# Editing a nanobody against a head-tail adaptor protein

The starting design was a 113-residue nanobody, modelled with all three of its binding loops (CDRs) resting against a head-tail adaptor protein from Pseudomonadota.

Target: MGGHIDGVFSSPPVTVKANEGGGYDDEGVWVPGTPIEETYTATIQPLTDREIDNIMRAGVRLLDPRRVYINSGDLEKLRLVSDVEFLGQRWLIIRSDIRPWRTYAKIIVSRYDSQPKPASPPDPQP

Starting design: QVQLVESGGGLVQPGRSLRLSCAASGYTFGIPYMAWYRQAPGKQRELVASILNNGYAVYADSVKGRFTISRDNGKNTVYLQMNSLKPEDTAVYYCNVNLGLYWGQGTQVTVSS

Backbone model:
């Protein structure tokens, strides 16, 4: 069970898992990272209609989008992942503003079914 | 802290190709959204193409089939391959990351017939 944040909505725990995360080495080859898992207390809110319109104009298809505020825990781990888990679902991060020095993160997410996960790229093309 | 360095613009004849690049520094991993916008003189800035961390890309109707956006997550770099260029593609092209949070300074593309 996650902690509580003041809000109108149920605040389930938000989990970051980076089992596929890691880094590209100097040759551009994906190197698997160490498995990490962090669970955060968060405030989760729906987006306004204006926010949704702006994001769709930026070329992003949305499914059940949410704004997620996190102001505790190891916020650097949020930079290691492209998605988060809550409410039994996987959510793609589409915008992130992560400021660990201010104990502050705000992310916008869309439920995973709206976006396919890419295969690792074979080569970048100039 | 985050810097965007654009390159690849220039003057070309119609029908030719250019490849734009935008490298983001100050990120370690996980740029969710990268995009190219353009602004012609007297016009509003418009989305050209966008690409999410998972590779899903969207294009403006005016460039579909001619332009290709791609990204190299290892280099935090987004590319725009622009084929079959037309005079109406003349604009300053801007790199954008993180849904408007960071913008590049722009690179001029001029297609002269």
């Amino acid at each position: 069970m996650g902690g509580h944040i003041d809000g109108v909505f149920s605040s389930p725990p938000v989990t970051v898992k980076a089992n596929e995360g890691g880094g590209y080495d100097d040759e551009g080859v994906w190197v698997p990272g160490t498995p990490i898992e962090e669970t955060y207390t968060a405030t989760i809110q729906p987006l306004t209609d204006r926010e949704i319109d702006n994001i769709m104009r930026a070329g992003v298809r949305l499914l059940d989008p949410r704004r997620v505020y996190i102001n505790s825990g190891d916020l650097e781990k949020l930079r290691l992942v492209s998605d988060v888990e809550f409410l039994g679902q996987r959510w793609l991060i589409i915008r992130s503003d992560i400021r660990p020095w201010r104990t502050y993160a705000k992310i916008i997410v869309s439920r995973y079914d709206s976006q396919p996960k890419p295969a690792s790229p074979p080569d970048p093309q100039p | 802290q985050v810097q965007l360095v654009e390159s690849g613009g220039g003057l070309v004849q119609p029908g030719r190709s250019l490849r734009l690049s935008c490298a983001a520094s100050g990120y370690t991993f996980g740029i969710p959204y990268m995009a190219w916008y353009r602004q012609a003189p007297g016009k509003q800035r418009e989305l050209v193409a966008s690409i999410l961390n998972n590779g899903y890309a969207v294009y403006a109707d005016s460039v579909k089939g001619r332009f290709t956006i791609s990204r190299d997550n290892g280099k935090n770099t987004v590319y725009l391959q622009m084929n079959s260029l037309k005079p109406e593609d003349t604009a300053v092209y801007y790199c954008n990351v993180n849904l408007g949070l960071y913008w590049g300074q722009g690179t001029q593309v001029t297609v002269s017939s």

Nothing here was measured: both the structures and the effects of the edits are computed predictions. Residues are numbered sequentially along each chain, not by an antibody scheme.

The nanobody covered two main stretches of the target. Along the target's strand from L92 to S96, it laid P32, L52 and L99, while its N98 made hydrogen bonds. Around target A58, G59 and V60, where a helix runs into a loop, it placed Y33, L47, S50 and V58. Elsewhere, binder F29, N53 and N54 touched target R79, S82 and P118, respectively.

Every edit below was made to the binder, and each mutant was built on and compared with the running best, initially the starting design.

## Mutant 1: P32F

P32, in CDR1, lay against target I93, I94 and R95. In the prediction, P32F appeared detrimental to binding, and it was dropped.

The phenylalanine reached target V60 and L92 but left R95. The nanobody shifted, gaining a contact through its L101 but losing others, including the hydrogen bond from its S50 to target G59. The ring probably needed more room than the original fit allowed.

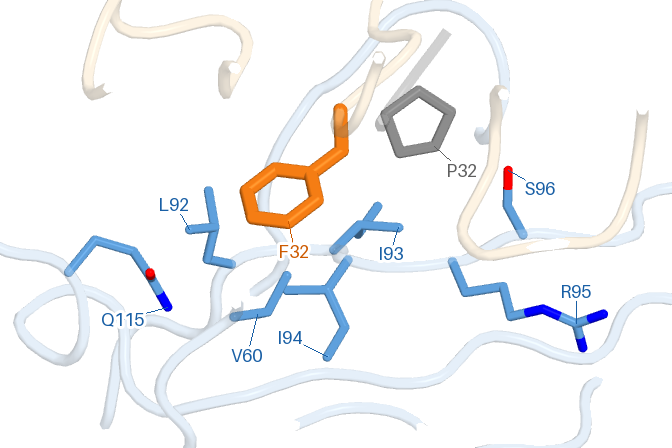
P32F, with the old side chain in gray, the new one in orange and target residues, including V60 and L92 to R95, in blue. These views use one predicted model apiece and draw its polar contacts as dashes; the discussion ignores those that don't recur across predictions.

## Mutant 2: S50K

S50, in CDR2, hydrogen-bonded to the backbone of target A58 and G59. Carrying S50K, the binder was predicted to attach far less firmly.

No reliable binding position emerged, and the edit was discarded. Serine is short enough to sit right against a backbone, where a long, charged lysine may not fit.

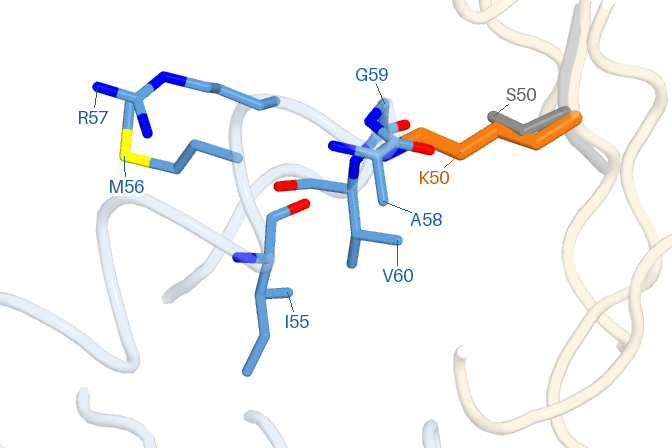
S50K overlaid on the earlier pose, near target A58, G59 and V60.

## Mutant 3: L52W, L99M and L101W

Binder L52 touched target V60, L92 and I94, binder L99 touched target I55, I94 and R95, and binder L101 grazed target R95 and S96. In the variant replacing all three leucines, the modelled interaction was greatly weakened.

The nanobody had no clear placement, so the leucines stayed. Two tryptophans may have crowded the strand, though no single edit could be blamed.

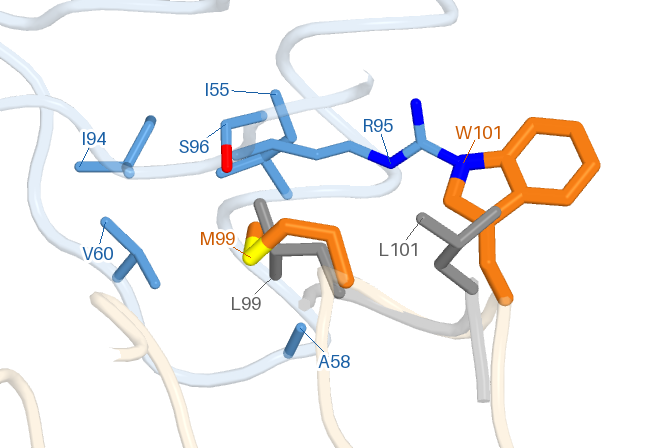
L99M and L101W overlaid on the earlier pose, near target I55 and I94 to S96.

## Mutant 4: S50N, Y56S and L99Y

These edits changed the serine bonded to target A58 and G59, a tyrosine with no steady contact, and the leucine against target I55, I94 and R95. The combination was likely a major setback for predicted binding and was not kept.

Its position was too uncertain to read contacts from. Larger side chains at binder positions 50 and 99 were plausible causes.

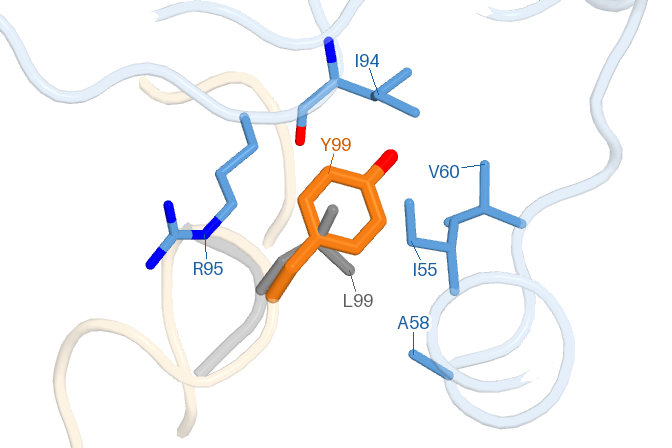
L99Y overlaid on the earlier pose, beside target I55, I94 and R95.

## Mutant 5: P32Q and N54Y

Binder P32 sat on the target strand, and binder N54 touched target P118. Together, P32Q and N54Y appeared detrimental to modelled binding, and neither was retained.

The glutamine kept proline's partners, and the tyrosine moved onto target L92. As the nanobody shifted, its G30 gained a backbone hydrogen bond to target S96, but its S50, L52 and N53 each lost a contact. Those losses may have outweighed the gains.

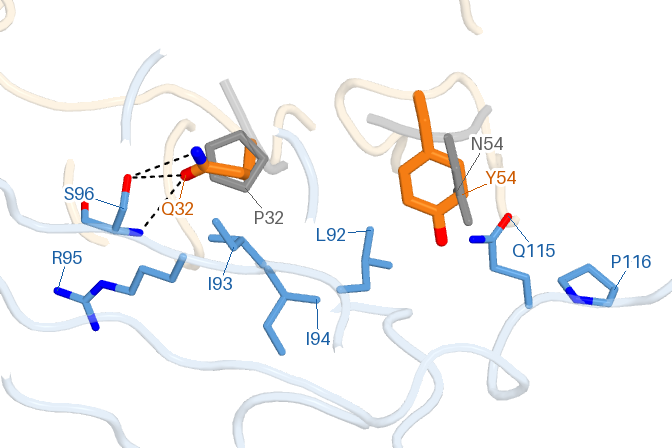
P32Q and N54Y with target L92 to S96.

## Mutant 6: F29H and S50Q

Binder F29 leaned on target R79, while binder S50 held the backbone of target A58 and G59. Carrying F29H and S50Q, the binder was expected to attach much less firmly.

It found no convincing pose and was set aside. Lengthening the serine was again a suspect, although the histidine could have contributed.

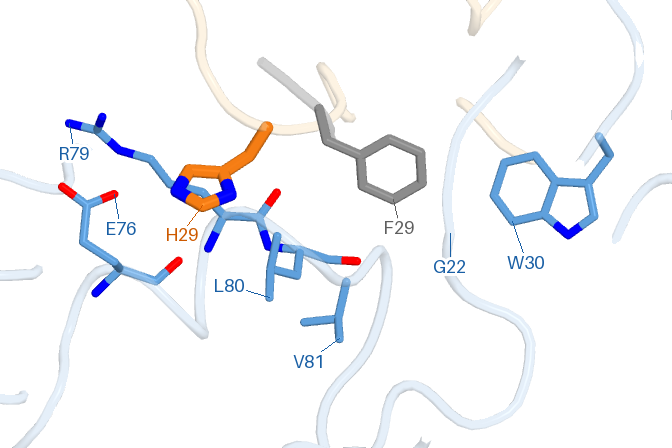
F29H overlaid on the earlier pose, near target R79, L80 and V81.

## Mutant 7: S50E

The same serine, with its bonds to target A58 and G59, became glutamate. In the S50E variant, the predicted interaction was severely weakened.

No dependable pose formed, and serine stayed. Since both charges had now fared badly here, size was the likelier common problem. A charged glutamate also cannot donate a hydrogen bond as serine does.

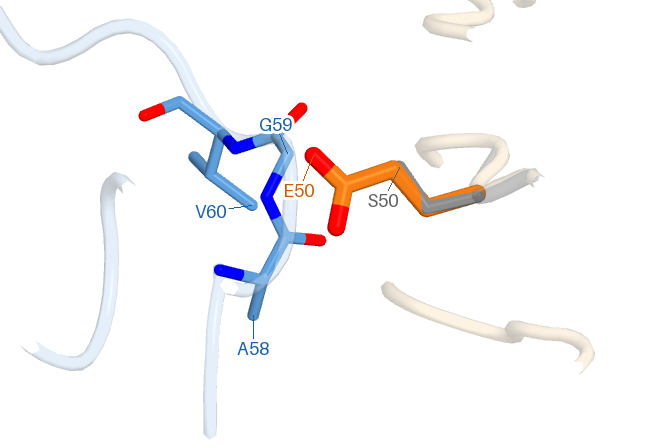
S50E overlaid on the earlier pose, beside target A58, G59 and V60.

## Mutant 8: F29L, L52A and N98D

Binder F29 touched target R79, binder L52 covered target V60, L92 and I94, and binder N98 hydrogen-bonded to target R95 and S96. By the prediction, changing all three was likely a large setback.

The mutant could not be placed with confidence and was dropped. Alanine removes hydrophobic surface and aspartate removes a hydrogen-bond donor, but the effects of the edits could not be separated.

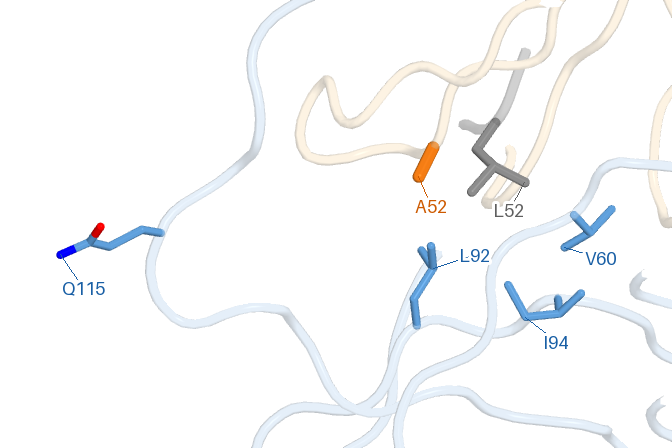
L52A with target V60, L92 and I94.

## Mutant 9: N54F

Binder N54, which touched target P118, was now changed alone. N54F appeared detrimental to predicted binding, leaving the starting design as the running best.

The nanobody shifted and the ring settled on target L92, as tyrosine had. Reaching that leucine was evidently not enough, perhaps because an aromatic ring was an awkward shape for the spot.

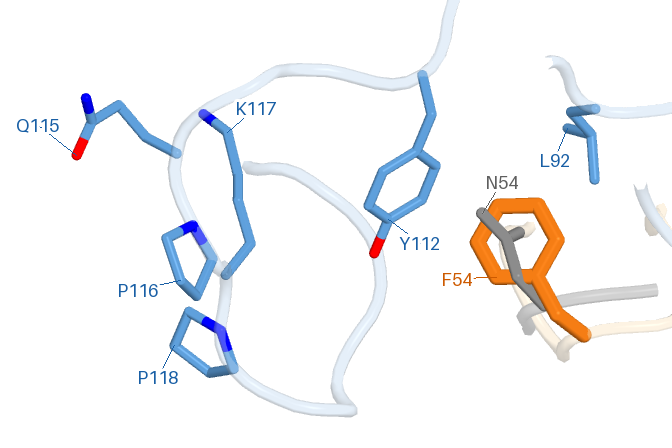
N54F with target L92, Y112 and P118.

## Mutant 10: N54I and V58N

In CDR2, N54 touched target P118 and V58 rested on target G59. Carrying N54I and V58N, the binder was predicted to attach more firmly, and this became the running best.

In an adjusted pose, the isoleucine nestled against target L92 and Y112. The new asparagine kept the contact with target G59 and added a hydrogen bond to its backbone. The compact hydrophobic side chain, the new bond or both could explain the gain.

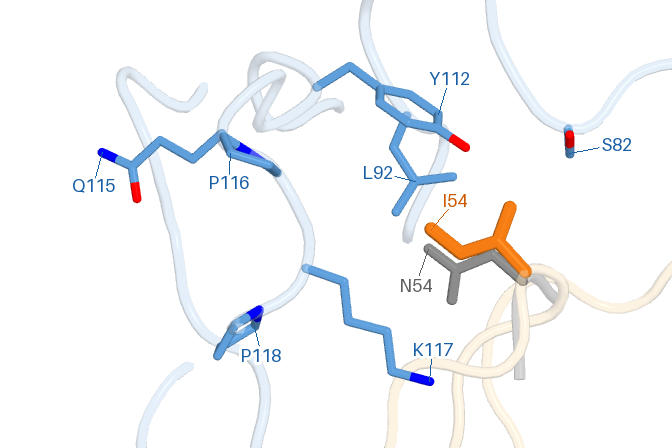
N54I with target L92, Y112 and P118.

## Mutant 11: F29Q, P32E and L99W

Binder F29 now only brushed target R79, while binder P32 and L99 still pressed on target I94 and R95 and their neighbours. In this triple variant, the computed interaction was greatly weakened.

No clear pose remained, and the edits were rejected. A charge beside the target's isoleucines or a bulky tryptophan might each have disrupted the packing.

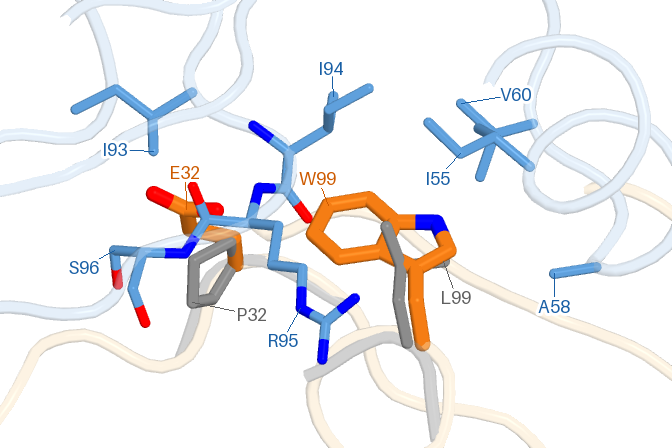
L99W and P32E overlaid on the earlier pose, near target I55 and I93 to R95.

## Mutant 12: P32N and I54N

Binder P32 spanned target I93 to R95, and binder I54, returned here to asparagine, touched target L92 and Y112. The pair was likely a setback for modelled binding and was not carried forward.

After a shift, binder N32 touched only target I93, and binder N54 hardly reached target L92. Both polar replacements seemed to give up useful hydrophobic packing.

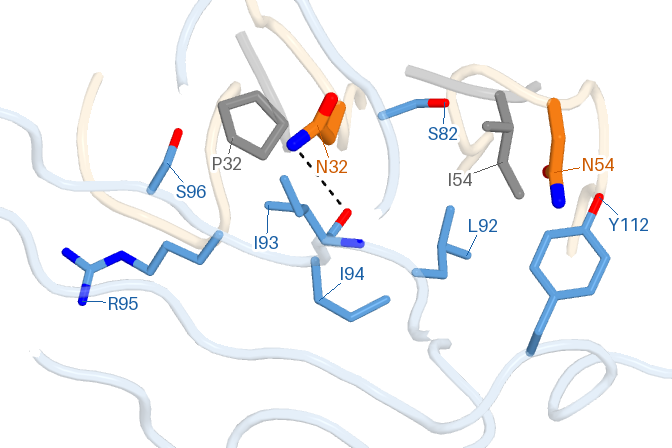
P32N and I54N with target L92 to R95 and Y112.

## Mutant 13: P32N, Y33Q and Y56L

Binder P32 lay on the strand, and binder Y56 had no regular partner. Binder Y33 covered target A58 and V60 and hydrogen-bonded to the A58 backbone. The three edits appeared highly detrimental to predicted binding and were discarded.

The pose was unresolved. Glutamine can form hydrogen bonds but lacks tyrosine's broad ring, which may have compounded the loss of proline.

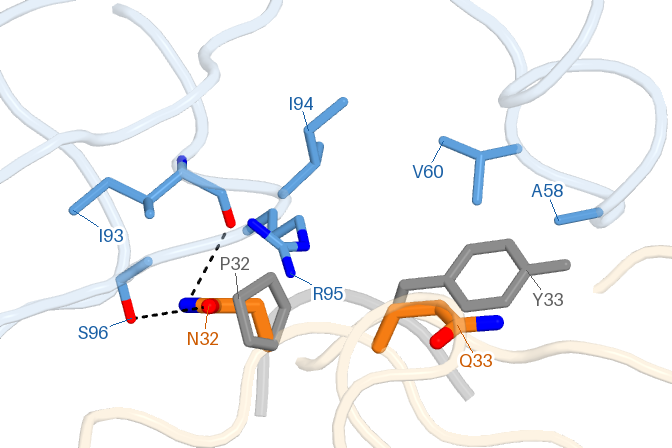
P32N and Y33Q with target A58, V60 and I93 to R95.

## Mutant 14: P32Y, N58Q and N98F

Along with the proline on the strand, this mutant replaced binder N58 and N98, which bonded to the backbone of target G59 and S96, respectively. Carrying these edits, the binder was expected to hold far less firmly.

It lacked a trustworthy pose and was dropped. All three side chains grew, so crowding and lost hydrogen bonds were both possible.

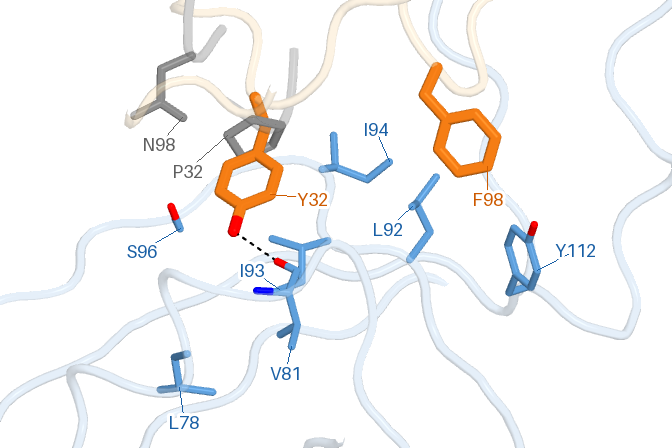
P32Y and N98F with target I93, I94 and S96.

## Mutant 15: L52G, N53I and Y56V

Binder L52 touched target V60 and I94, binder N53 skimmed target S82 and L92, and binder Y56 made no lasting contact. In this variant, the predicted interaction was sharply weakened.

With no reliable pose, the cause stayed uncertain, though glycine may have left a gap and loosened CDR2. The running best was unchanged.

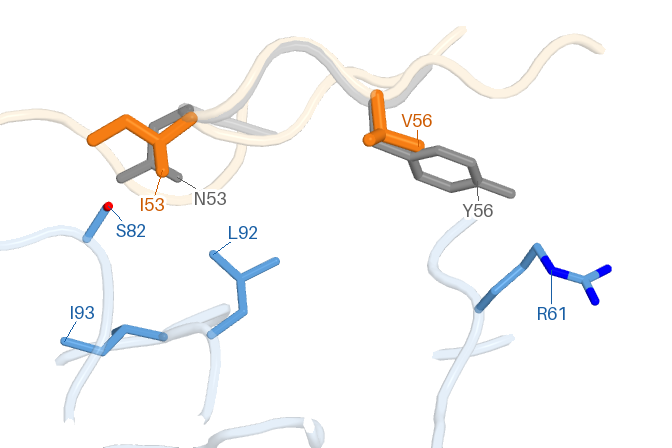
N53I and Y56V overlaid on the earlier pose, near target R61, S82 and L92.

## Mutant 16: N98T

N98, in CDR3, hydrogen-bonded to the backbone of target S96. N98T was likely a setback for computed binding, so asparagine stayed.

The nanobody moved, the bond disappeared, and the threonine only grazed target R95. Its shorter side chain probably could not span the same distance.

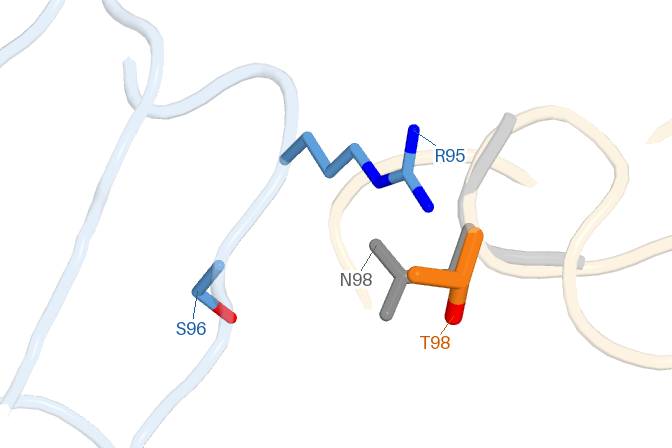
N98T with target R95 and S96.

## Mutant 17: L99Q

Binder L99 sat among target I55, I94 and R95. L99Q appeared strongly detrimental to binding in the prediction and was rejected.

This edit alone left the nanobody without a clear placement. Glutamine is close to leucine in size, which suggested that the space between the target's isoleucines needed a nonpolar occupant.

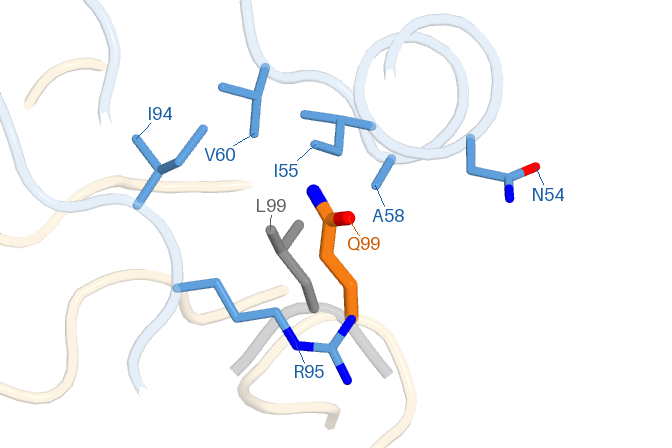
L99Q overlaid on the earlier pose, among target I55, I94 and R95.

## Mutant 18: G30N, Y56S and L101R

Binder G30 and L101 made only glancing contact with target R79 and R95, respectively, and binder Y56 had no steady partner. Carrying all three edits, the binder was predicted to attach more firmly, making this the running best.

Binder N30 lay against target V81 and S82, hydrogen-bonding to the V81 backbone and to S82. Binder R101 bonded to the backbone of target S96 and formed a salt bridge with target D97, although it sat near the like-charged target R99. Binder S56 remained unengaged. The new polar contacts probably helped, but no edit was tested alone.

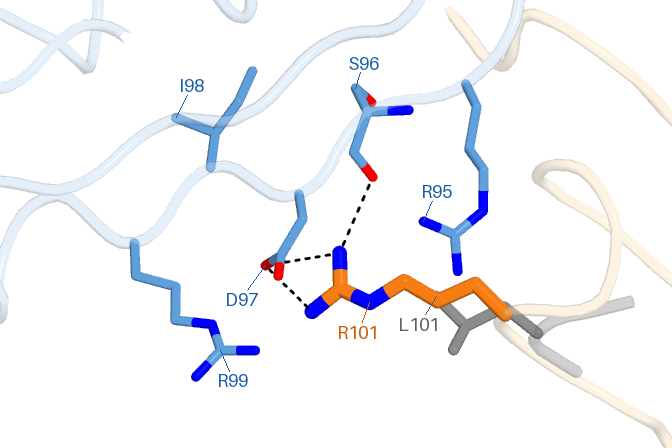
L101R with target S96, D97 and R99.

## Mutant 19: R101S

Serine replaced the new arginine, which had bonded to target S96 and D97 near target R99. In the R101S variant, the modelled interaction was strengthened, and the edit was kept.

The serine hydrogen-bonded to target R95. The pose shifted, bringing binder P32 back onto that residue, while binder N30 and N53 lost hydrogen bonds to target S82 and binder L52 left target V60. These trades did not clearly explain the gain, though relief from repulsion by target R99 may have outweighed the lost salt bridge.

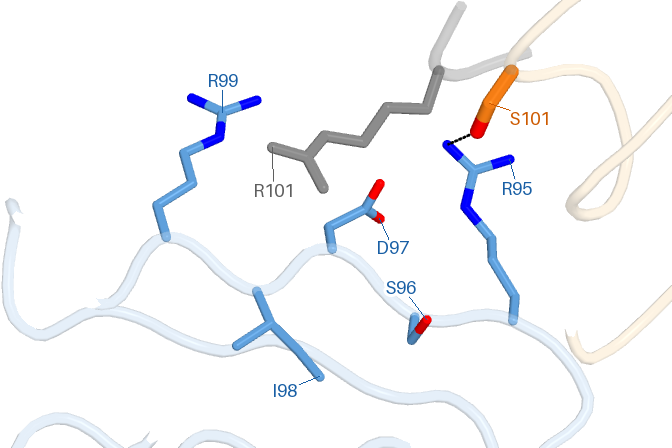
R101S with target R95, D97 and R99.

## The final design

Mutant 19 was the overall best, carrying G30N, N54I, Y56S, V58N and L101S relative to the start.

Final design: QVQLVESGGGLVQPGRSLRLSCAASGYTFNIPYMAWYRQAPGKQRELVASILNIGSANYADSVKGRFTISRDNGKNTVYLQMNSLKPEDTAVYYCNVNLGSYWGQGTQVTVSS

Its predicted binding was far better than the starting design's, and its interface was modelled with confidence. In that pose, binder N30 hydrogen-bonded to the backbone of target R79 and V81, and binder S56 had found a hydrogen bond to target R61.

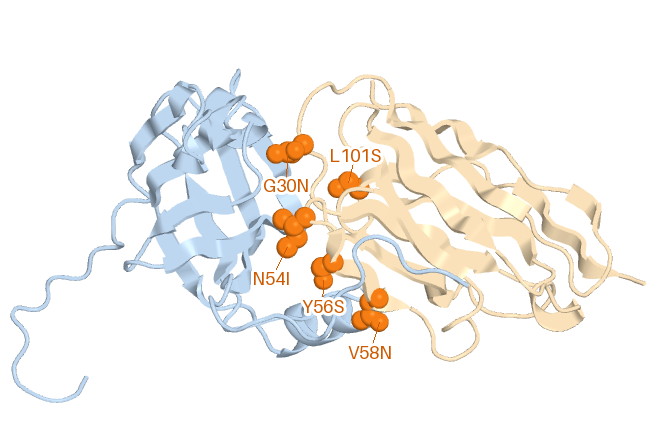
The final complex, with the target in pale blue, the binder in pale orange and side chains that differ from the start as orange spheres.

## What this target wants from a binder

The predictions favor compact, nonpolar side chains along the target's strand: binder P32 on target I93 to R95, binder L52 on target I94, and binder L99 between target I55 and I94. Binder I54 extended this packing to target L92 and Y112, although its gain came in a paired edit.

They also favor neutral hydrogen-bonding groups that reach the target's backbone. Binder Y33, S50 and N58 served target A58 and G59, binder N98 served target S96, and binder N30 served target V81. At binder position 101, a small serine was preferred to arginine, even with its salt bridge.

The clearest things to avoid are long, charged side chains at binder position 50 and a polar one at 99, followed by aromatic rings at 32 or 54 and a shorter side chain at 98. The predicted gains came from editing lightly engaged positions while leaving the central residues in place.